# Mutating a nanobody against a diamine N-acetyltransferase

The target is a diamine N-acetyltransferase from an Anaerolineae bacterium.

Target sequence: MALNLGDLYTGAHVKLTAPRAEDRESLARWSHDAEFQRLLFMNFVRPQPPDFFQLPKEEDNLKYIVFHLRTVSEEKFIGFANLWGFNWSSQSCMLAIGIGEPDFRGRGYGTEGLDLLVSYAFRELNMHRVGLVVFAFNERALHVYERYGFVHEGRIREGNYRDGSYFDVIQMGILRPEWEHRSKNG

Starting nanobody, numbered sequentially rather than by an antibody scheme: QVQLVESGGGLVQPGGSLRLSCAASGSISSFPEVGWYRQAPGEQRESVASMILSVNYNYADSVKGRFTISRDNAKNTVALQMNSLKPEDTAVYYCHALTMVYGLFLEYWGQGTQVTVSS

Folding the sequences together gives this model.
Amino acid sequence: MALNLGDLYTGAHVKLTAPRAEDRESLARWSHDAEFQRLLFMNFVRPQPPDFFQLPKEEDNLKYIVFHLRTVSEEKFIGFANLWGFNWSSQSCMLAIGIGEPDFRGRGYGTEGLDLLVSYAFRELNMHRVGLVVFAFNERALHVYERYGFVHEGRIREGNYRDGSYFDVIQMGILRPEWEHRSKNG
Amino acid sequence: QVQLVESGGGLVQPGGSLRLSCAASGSISSFPEVGWYRQAPGEQRESVASMILSVNYNYADSVKGRFTISRDNAKNTVALQMNSLKPEDTAVYYCHALTMVYGLFLEYWGQGTQVTVSS
Repeated sequence: MALNLGDLYTGAHVKLTAPRAEDRESLARWSHDAEFQRLLFMNFVRPQPPDFFQLPKEEDNLKYIVFHLRTVSEEKFIGFANLWGFNWSSQSCMLAIGIGEPDFRGRGYGTEGLDLLVSYAFRELNMHRVGLVVFAFNERALHVYERYGFVHEGRIREGNYRDGSYFDVIQMGILRPEWEHRSKNG
Repeated sequence: QVQLVESGGGLVQPGGSLRLSCAASGSISSFPEVGWYRQAPGEQRESVASMILSVNYNYADSVKGRFTISRDNAKNTVALQMNSLKPEDTAVYYCHALTMVYGLFLEYWGQGTQVTVSS
């Protein structure tokens, strides 16, 4: 088998990039969007100043990998794409992804970023499995993950409490053979 | 700020058992990864056991079969059951939690609890 020389970081419309110091302003702005935060963050949410958001440390590269999603056309910082929860001996990790810029939500950028991130985990990091969690009420994200090929693996009943109610947390995963065959027939 | 407080350390004879507990000031269920590290004098801090979303469990080779990590979300605690203790298990044991805020990962550490295994 020949080495696949296709670009690991760049899709048609979005690309995986390193975090930049100026991105902190956008992250702070997104932290003022409580609805966005509640779709993604399992702990209580609050607005944050730009200085709260630090660049990843080199020493943490085996614990988590952070990409910032930018548009190919204008280099606009629109979201984040992370790998975390590594079990290197089992070749397993988790992902987290989100589009922070409101005008870029629901337009396919998140799906393309997801594909880049999952492909990176399988191709460069040699993972066998990529998992995620998503709130049961986040129907858009559930639909995106299901269409991509993620399989429902579990449900943490009443794992999140907000506005006087408990909500479930859905666990999903995709295996390398499933990823290799998702766009092929036979 | 999230605070983690360990308890259950102490002096024990070889072959004995201890149960460490870690209480959190915030919801422990909101931490995707929780675990225990230890540090012996003059050594680097090392991972002992970790739990990712209550489905993935990692143990250092030196403790497999003897130590068990568990989480009780109702009591908001993480525990480390340590059986068949050996002198080389002597160390300060630290509770550790990892969470993320968008692309930022935050680590929290307890103050540590001493475990001494000696006759």

All structures and outcomes here are computed, not measured, so real binding may differ.

## 1. Y102H

The nanobody's Tyr102, in CDR3, lies against the target's Ser31, Phe36, Phe53 and Phe80 and hydrogen-bonds to Gln37. The predicted verdict on Y102H is neutral for binding, so the starting design remains the running best.

Histidine keeps the hydrogen bond but gives up Phe36 and Phe80. Elsewhere, the binder's Ser30 gains a hydrogen bond to the target's Asn43, which may offset the loss.

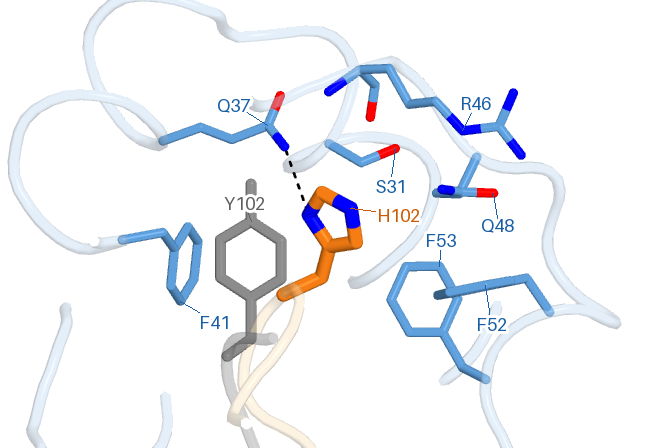
Y102H near the target's Ser31, Gln37 and Phe53, with the old side chain gray, the new one orange and target residues blue. The close-ups each come from a single predicted structure, whose polar contacts are dashed; the description keeps to bonds found in a majority of the models.

## 2. I52P and L98G

Ile52 in CDR2 rests on the target's Trp84 and Gly85, and Leu98 in CDR3 on its Tyr64. Incorporating I52P and L98G is predicted to reduce affinity sharply, and both are dropped.

No reliable binding arrangement emerges. Proline constrains the backbone and glycine removes a hydrophobic side chain, so either could be responsible.

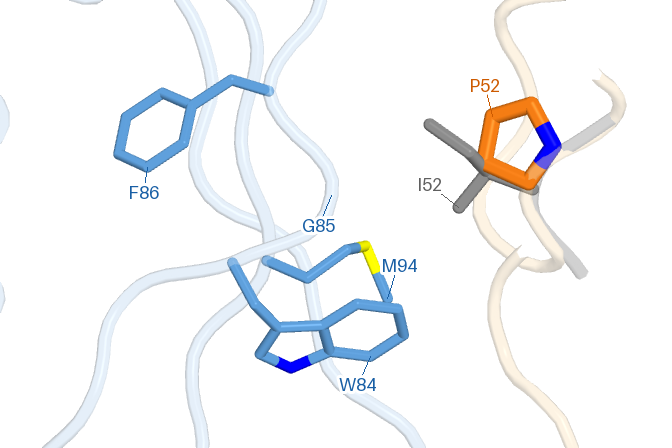
I52P, overlaid on the earlier design's pose, beside the target's Trp84 and Gly85.

## 3. L53N

Leu53 in CDR2 nestles among the target's Trp84, Met94 and Val133. It would seem that L53N leaves predicted affinity far lower, so leucine stays.

The variant cannot be placed on the target with confidence. Asparagine is close to leucine in size, but its polar amide probably finds no partner on this greasy patch.

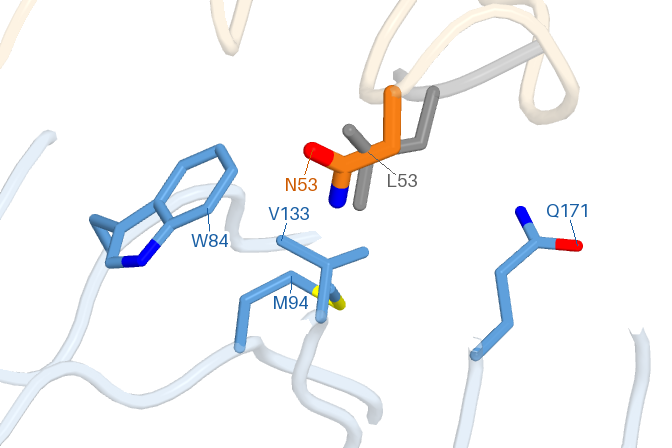
L53N with the target's Trp84, Met94 and Val133.

## 4. S54Q and L106Y

The binder's Ser54, in CDR2, makes no lasting contact, while Leu106 in CDR3 leans on the target's Phe52. With S54Q and L106Y in place, predicted binding is stronger, and this variant becomes the running best.

Tyr106 meets the target's Gln54 and hydrogen-bonds to its backbone, and the binder's Ser30 bonds to Asn43. The nanobody's own Gln54 still has no regular partner. Tyrosine, which combines a ring with a polar hydroxyl, is the likelier contributor, but neither mutation is tested alone.

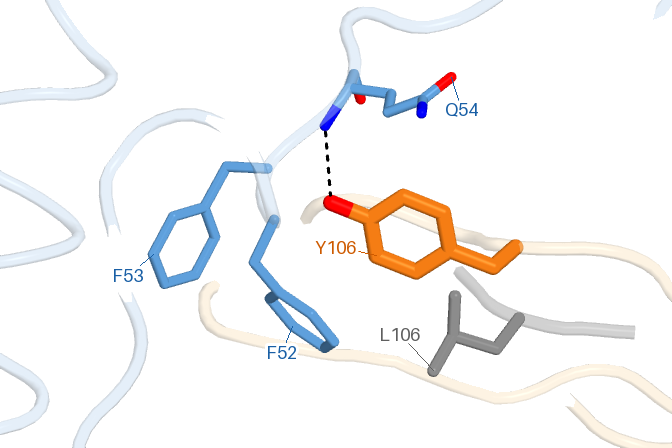
L106Y beside the target's Phe52, Phe53 and Gln54.

## 5. G103K

Gly103 in CDR3 hydrogen-bonds through its backbone to the target's Asn82. In the prediction, G103K is strongly destabilizing for binding, and it is discarded.

The modelled complex is too uncertain to read contacts from. A long, charged side chain may have no room where the loop runs so close to the target.

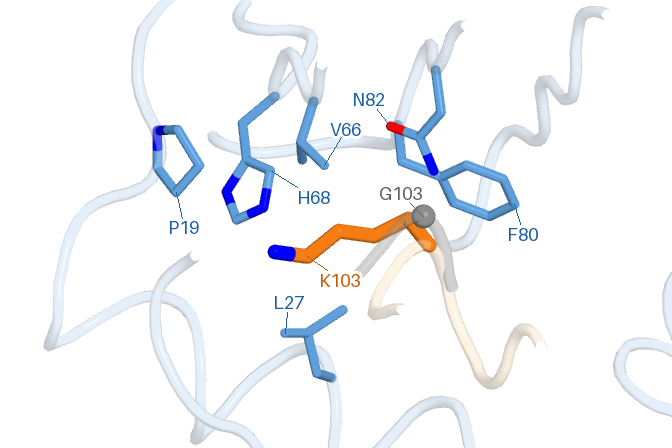
G103K near the target's Leu27, Val66, His68 and Asn82.

## 6. G103Q

This step changes the same glycine, with its backbone bond to the target's Asn82. Incorporating G103Q is expected to reduce affinity, so Gly103 remains.

Glutamine reaches the target's Leu27 and Val66 and hydrogen-bonds to His68. However, the backbone bond to Asn82 passes to the binder's Tyr102, which loses its bond to Gln37, and Ser30 parts from Asn43. The added side chain seems to shift the loop, costing more than its new contacts repay.

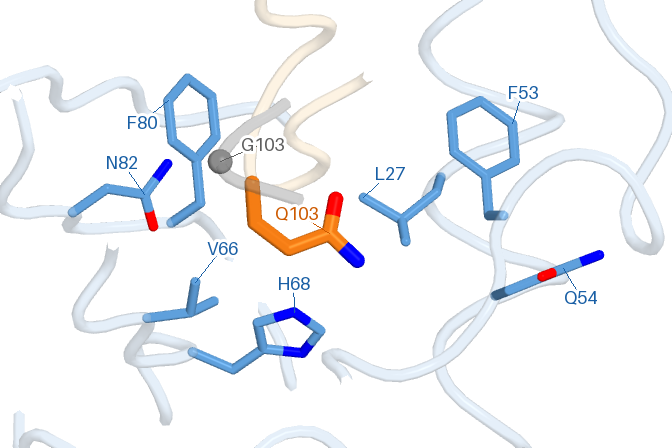
G103Q with the target's Leu27, Val66, His68 and Asn82.

## 7. E33F and Y106F

Glu33 in CDR1 only grazes the target's Trp84 and Gly85, while Tyr106 hydrogen-bonds to the backbone of the target's Gln54. E33F and Y106F appear to leave computed affinity much lower, and neither is kept.

No dependable complex is predicted. Removing the tyrosine hydroxyl may cost something, but the starting design docks with leucine there. Crowding by Phe33 is another possibility, and this pair cannot separate the two.

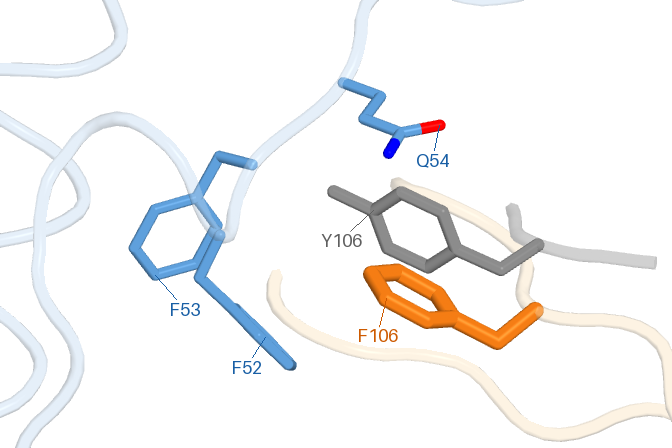
Y106F next to the target's Phe52, Phe53 and Gln54.

## 8. Y102H

This mutation returns, now on a design carrying S54Q and L106Y. Here Tyr102 touches the target's Leu27, Phe36, Leu40, Phe41, Phe53 and Phe80, and hydrogen-bonds to Gln37 and the backbone of Trp30 and Ser31. With Y102H in place, modelled binding is stronger, giving a new running best.

Histidine fits against Trp30, Ser31, Phe36, Phe53 and Phe80 without those hydrogen bonds. The binder's Tyr106 gains a bond to the backbone of Phe52, and its Val55 reaches Gln171. Perhaps the smaller ring lets the nanobody settle better. Since the same mutation is neutral in step 1, its effect seems to depend on the rest of the design.

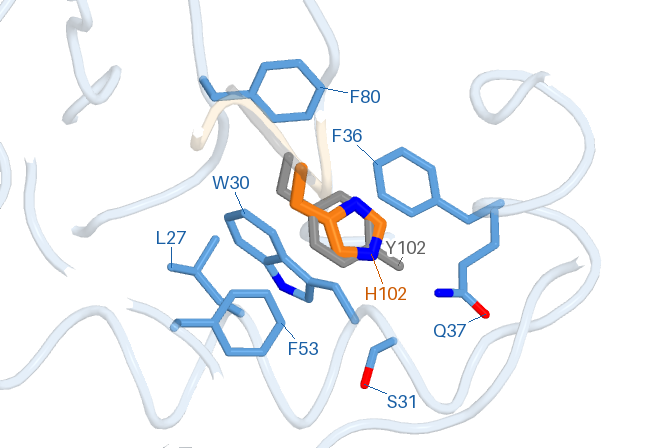
Y102H among the target's Trp30, Ser31, Phe36, Phe53 and Phe80.

## 9. I52E

The binder's Ile52 covers the target's Trp84 and Gly85. The computed verdict on I52E is severely destabilizing for binding, so isoleucine stays.

Glutamate touches Gly85 but not Trp84, and the binder's Val55 and Asn58 lose their packing with Ile156 and Asn87, respectively. A carboxylate is probably a poor substitute for hydrocarbon beside the tryptophan ring.

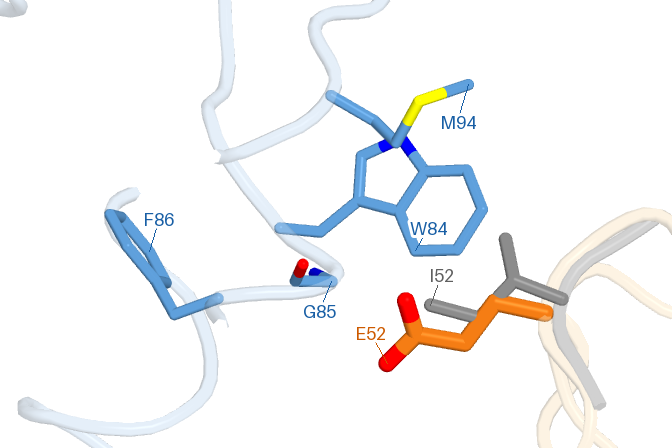
I52E beside the target's Trp84 and Gly85.

## 10. H102L

The binder's His102 occupies the pocket lined by the target's Trp30, Ser31, Phe36, Phe53 and Phe80. Incorporating H102L is predicted to boost affinity, and the variant takes over as the running best.

Leucine trades Phe80 for Leu27 and keeps the other neighbors. The lining is mostly nonpolar, which likely suits a medium-sized aliphatic side chain with no polar atoms to bury.

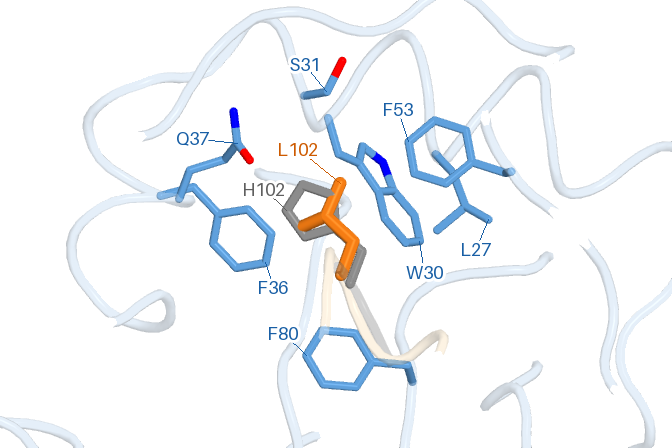
H102L among the target's Leu27, Trp30, Ser31, Phe36 and Phe53.

## 11. G103P and L104G

In CDR3, Gly103 holds its backbone bond to the target's Asn82, and Leu104 lies against Phe53 and Pro56. It would seem that G103P and L104G leave predicted affinity far lower, and both are set aside.

Proline keeps the bond and meets Leu27, Phe53 and Phe80, but Gly104 merely brushes Asn82. The binder's Ser30 and Val55 also lose Asn43 and Gln171, respectively. A stiffened backbone, the missing leucine or both could be to blame.

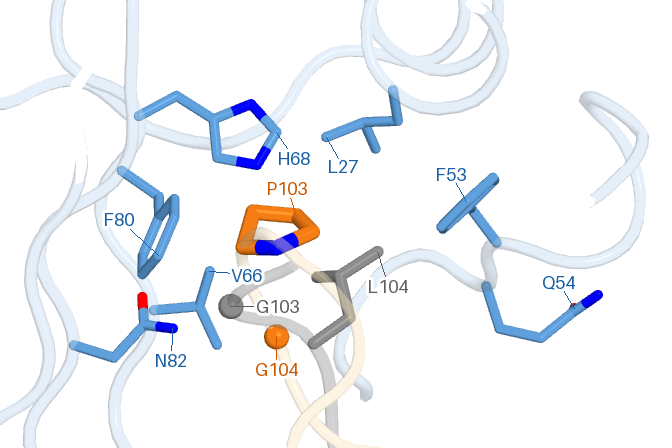
G103P and L104G near the target's Leu27, Phe53, Phe80 and Asn82.

## 12. N56R

Asn56 in CDR2 makes only glancing contact with the target's Met94. With N56R in place, predicted binding is about the same as for the running best, which stands.

Arginine lies along Met94 and hydrogen-bonds to the target's Ser92. These contacts may only repay the cost of immobilizing a long side chain.

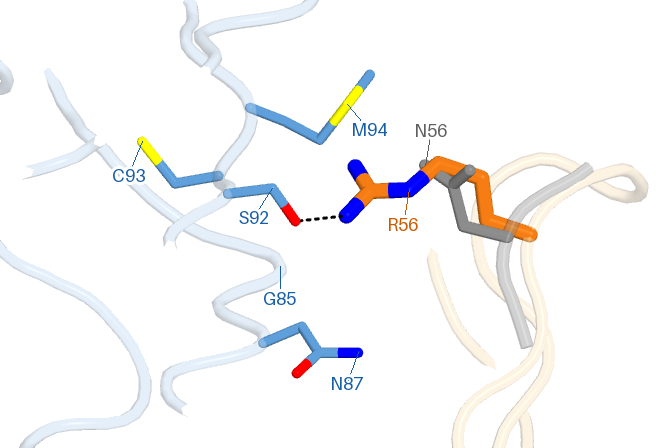
N56R with the target's Ser92 and Met94.

## 13. V34I

Val34 in CDR1 has no consistent partner on the target. V34I is predicted to be neutral for binding and is not adopted.

Isoleucine also stays clear of the target, as expected for so conservative a swap. The binder's Glu107 loses a hydrogen bond to the target's Tyr64, with no evident penalty.

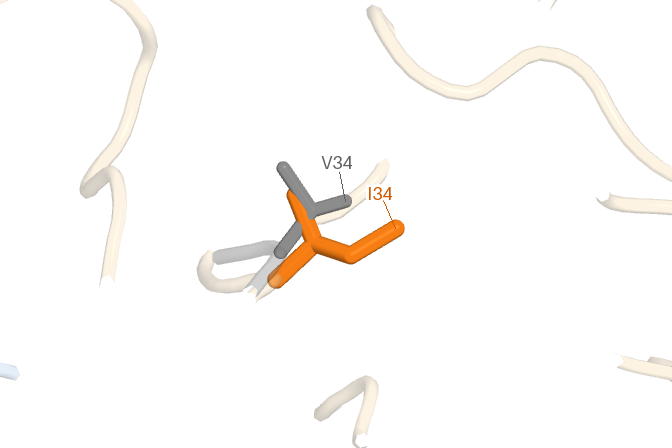
V34I, with no target residue close enough to be drawn.

## 14. N56M

The binder's Asn56 again starts just within reach of the target's Met94. Incorporating N56M is not expected to alter affinity appreciably, so asparagine remains.

Methionine makes fuller contact with Met94. Since polar, charged and nonpolar side chains fare alike, this position probably contributes little.

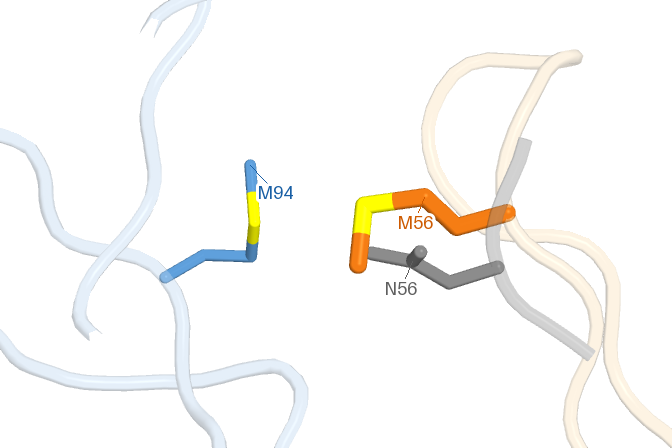
N56M beside the target's Met94.

## 15. E33Q

The binder's Glu33 skims the target's Trp84 and Gly85. E33Q seems to leave computed affinity roughly where it was, and the running best is unchanged.

Glutamine makes the same faint contacts with a similar shape, suggesting that the negative charge is dispensable.

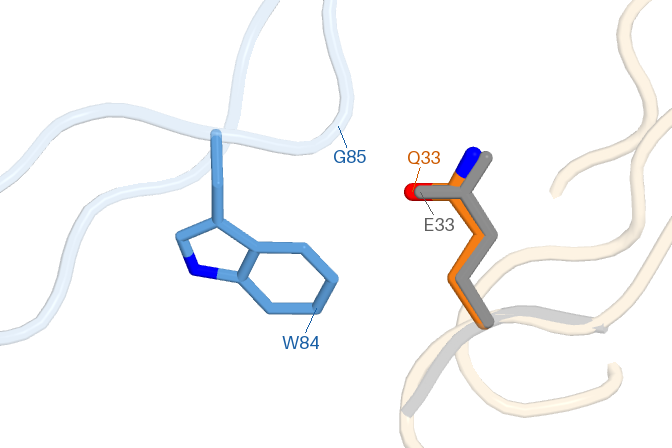
E33Q near the target's Trp84 and Gly85.

## 16. F31L and I52V

Phe31 in CDR1 does not regularly engage the target, while Ile52 sits on its Trp84 and Gly85. With F31L and I52V in place, modelled binding roughly matches the running best, and neither is carried forward.

Leu31 lightly touches the target's Asn43, and the binder's Val101 loses Phe41. Val52 retains Trp84 and Gly85, probably because valine, unlike glutamate, preserves a branched, nonpolar surface.

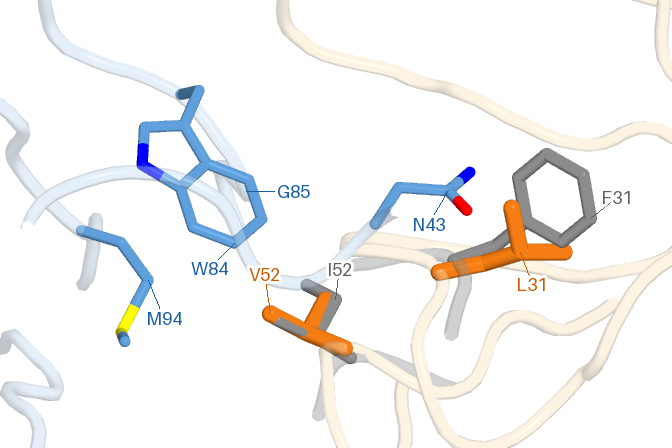
F31L and I52V with the target's Asn43, Trp84 and Gly85.

## What the predictions favor for this target

The best design overall comes from step 10 and carries S54Q, Y102L and L106Y. It is predicted to bind far better than the starting nanobody, with a confidently modelled interface.

Final sequence: QVQLVESGGGLVQPGGSLRLSCAASGSISSFPEVGWYRQAPGEQRESVASMILQVNYNYADSVKGRFTISRDNAKNTVALQMNSLKPEDTAVYYCHALTMVLGLFYEYWGQGTQVTVSS

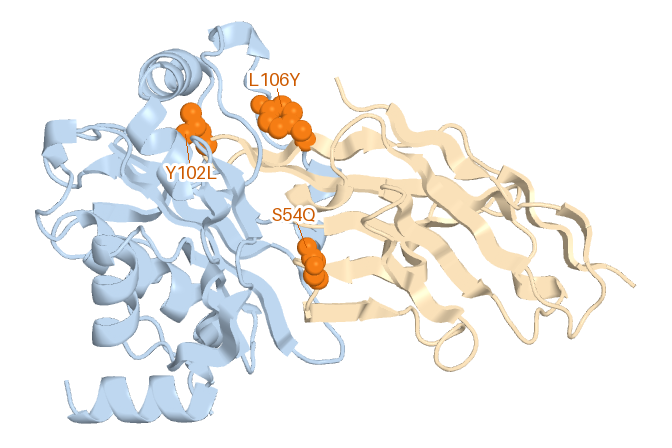
The final complex, with the target pale blue, the binder pale orange and side chains that differ from the start as orange spheres.

The predictions favor hydrophobic cover for the target's Trp84, supplied by the binder's Pro32, Ile52, Leu53, Met100 and Phe105. Position 52 suits a branched, nonpolar side chain, and position 53 suits leucine.

In CDR3, the favored arrangement puts leucine at 102 in the target's aromatic pocket and glycine at 103 against Asn82, with Leu104 on Phe53 and Pro56. Tyr106, introduced together with S54Q, hydrogen-bonds to the backbone of the target's Phe52 and Gln54. Other polar links, not tested directly, join the binder's Ser30 to Asn43, Asn58 to Asn87 and Glu107 to Lys63.

The predictions argue against glutamate at 52, asparagine at 53 and long side chains at 103, as well as the pairs I52P/L98G, E33F/Y106F and G103P/L104G. Binder positions 34 and 56 tolerate the mutations tried but offer no predicted gain.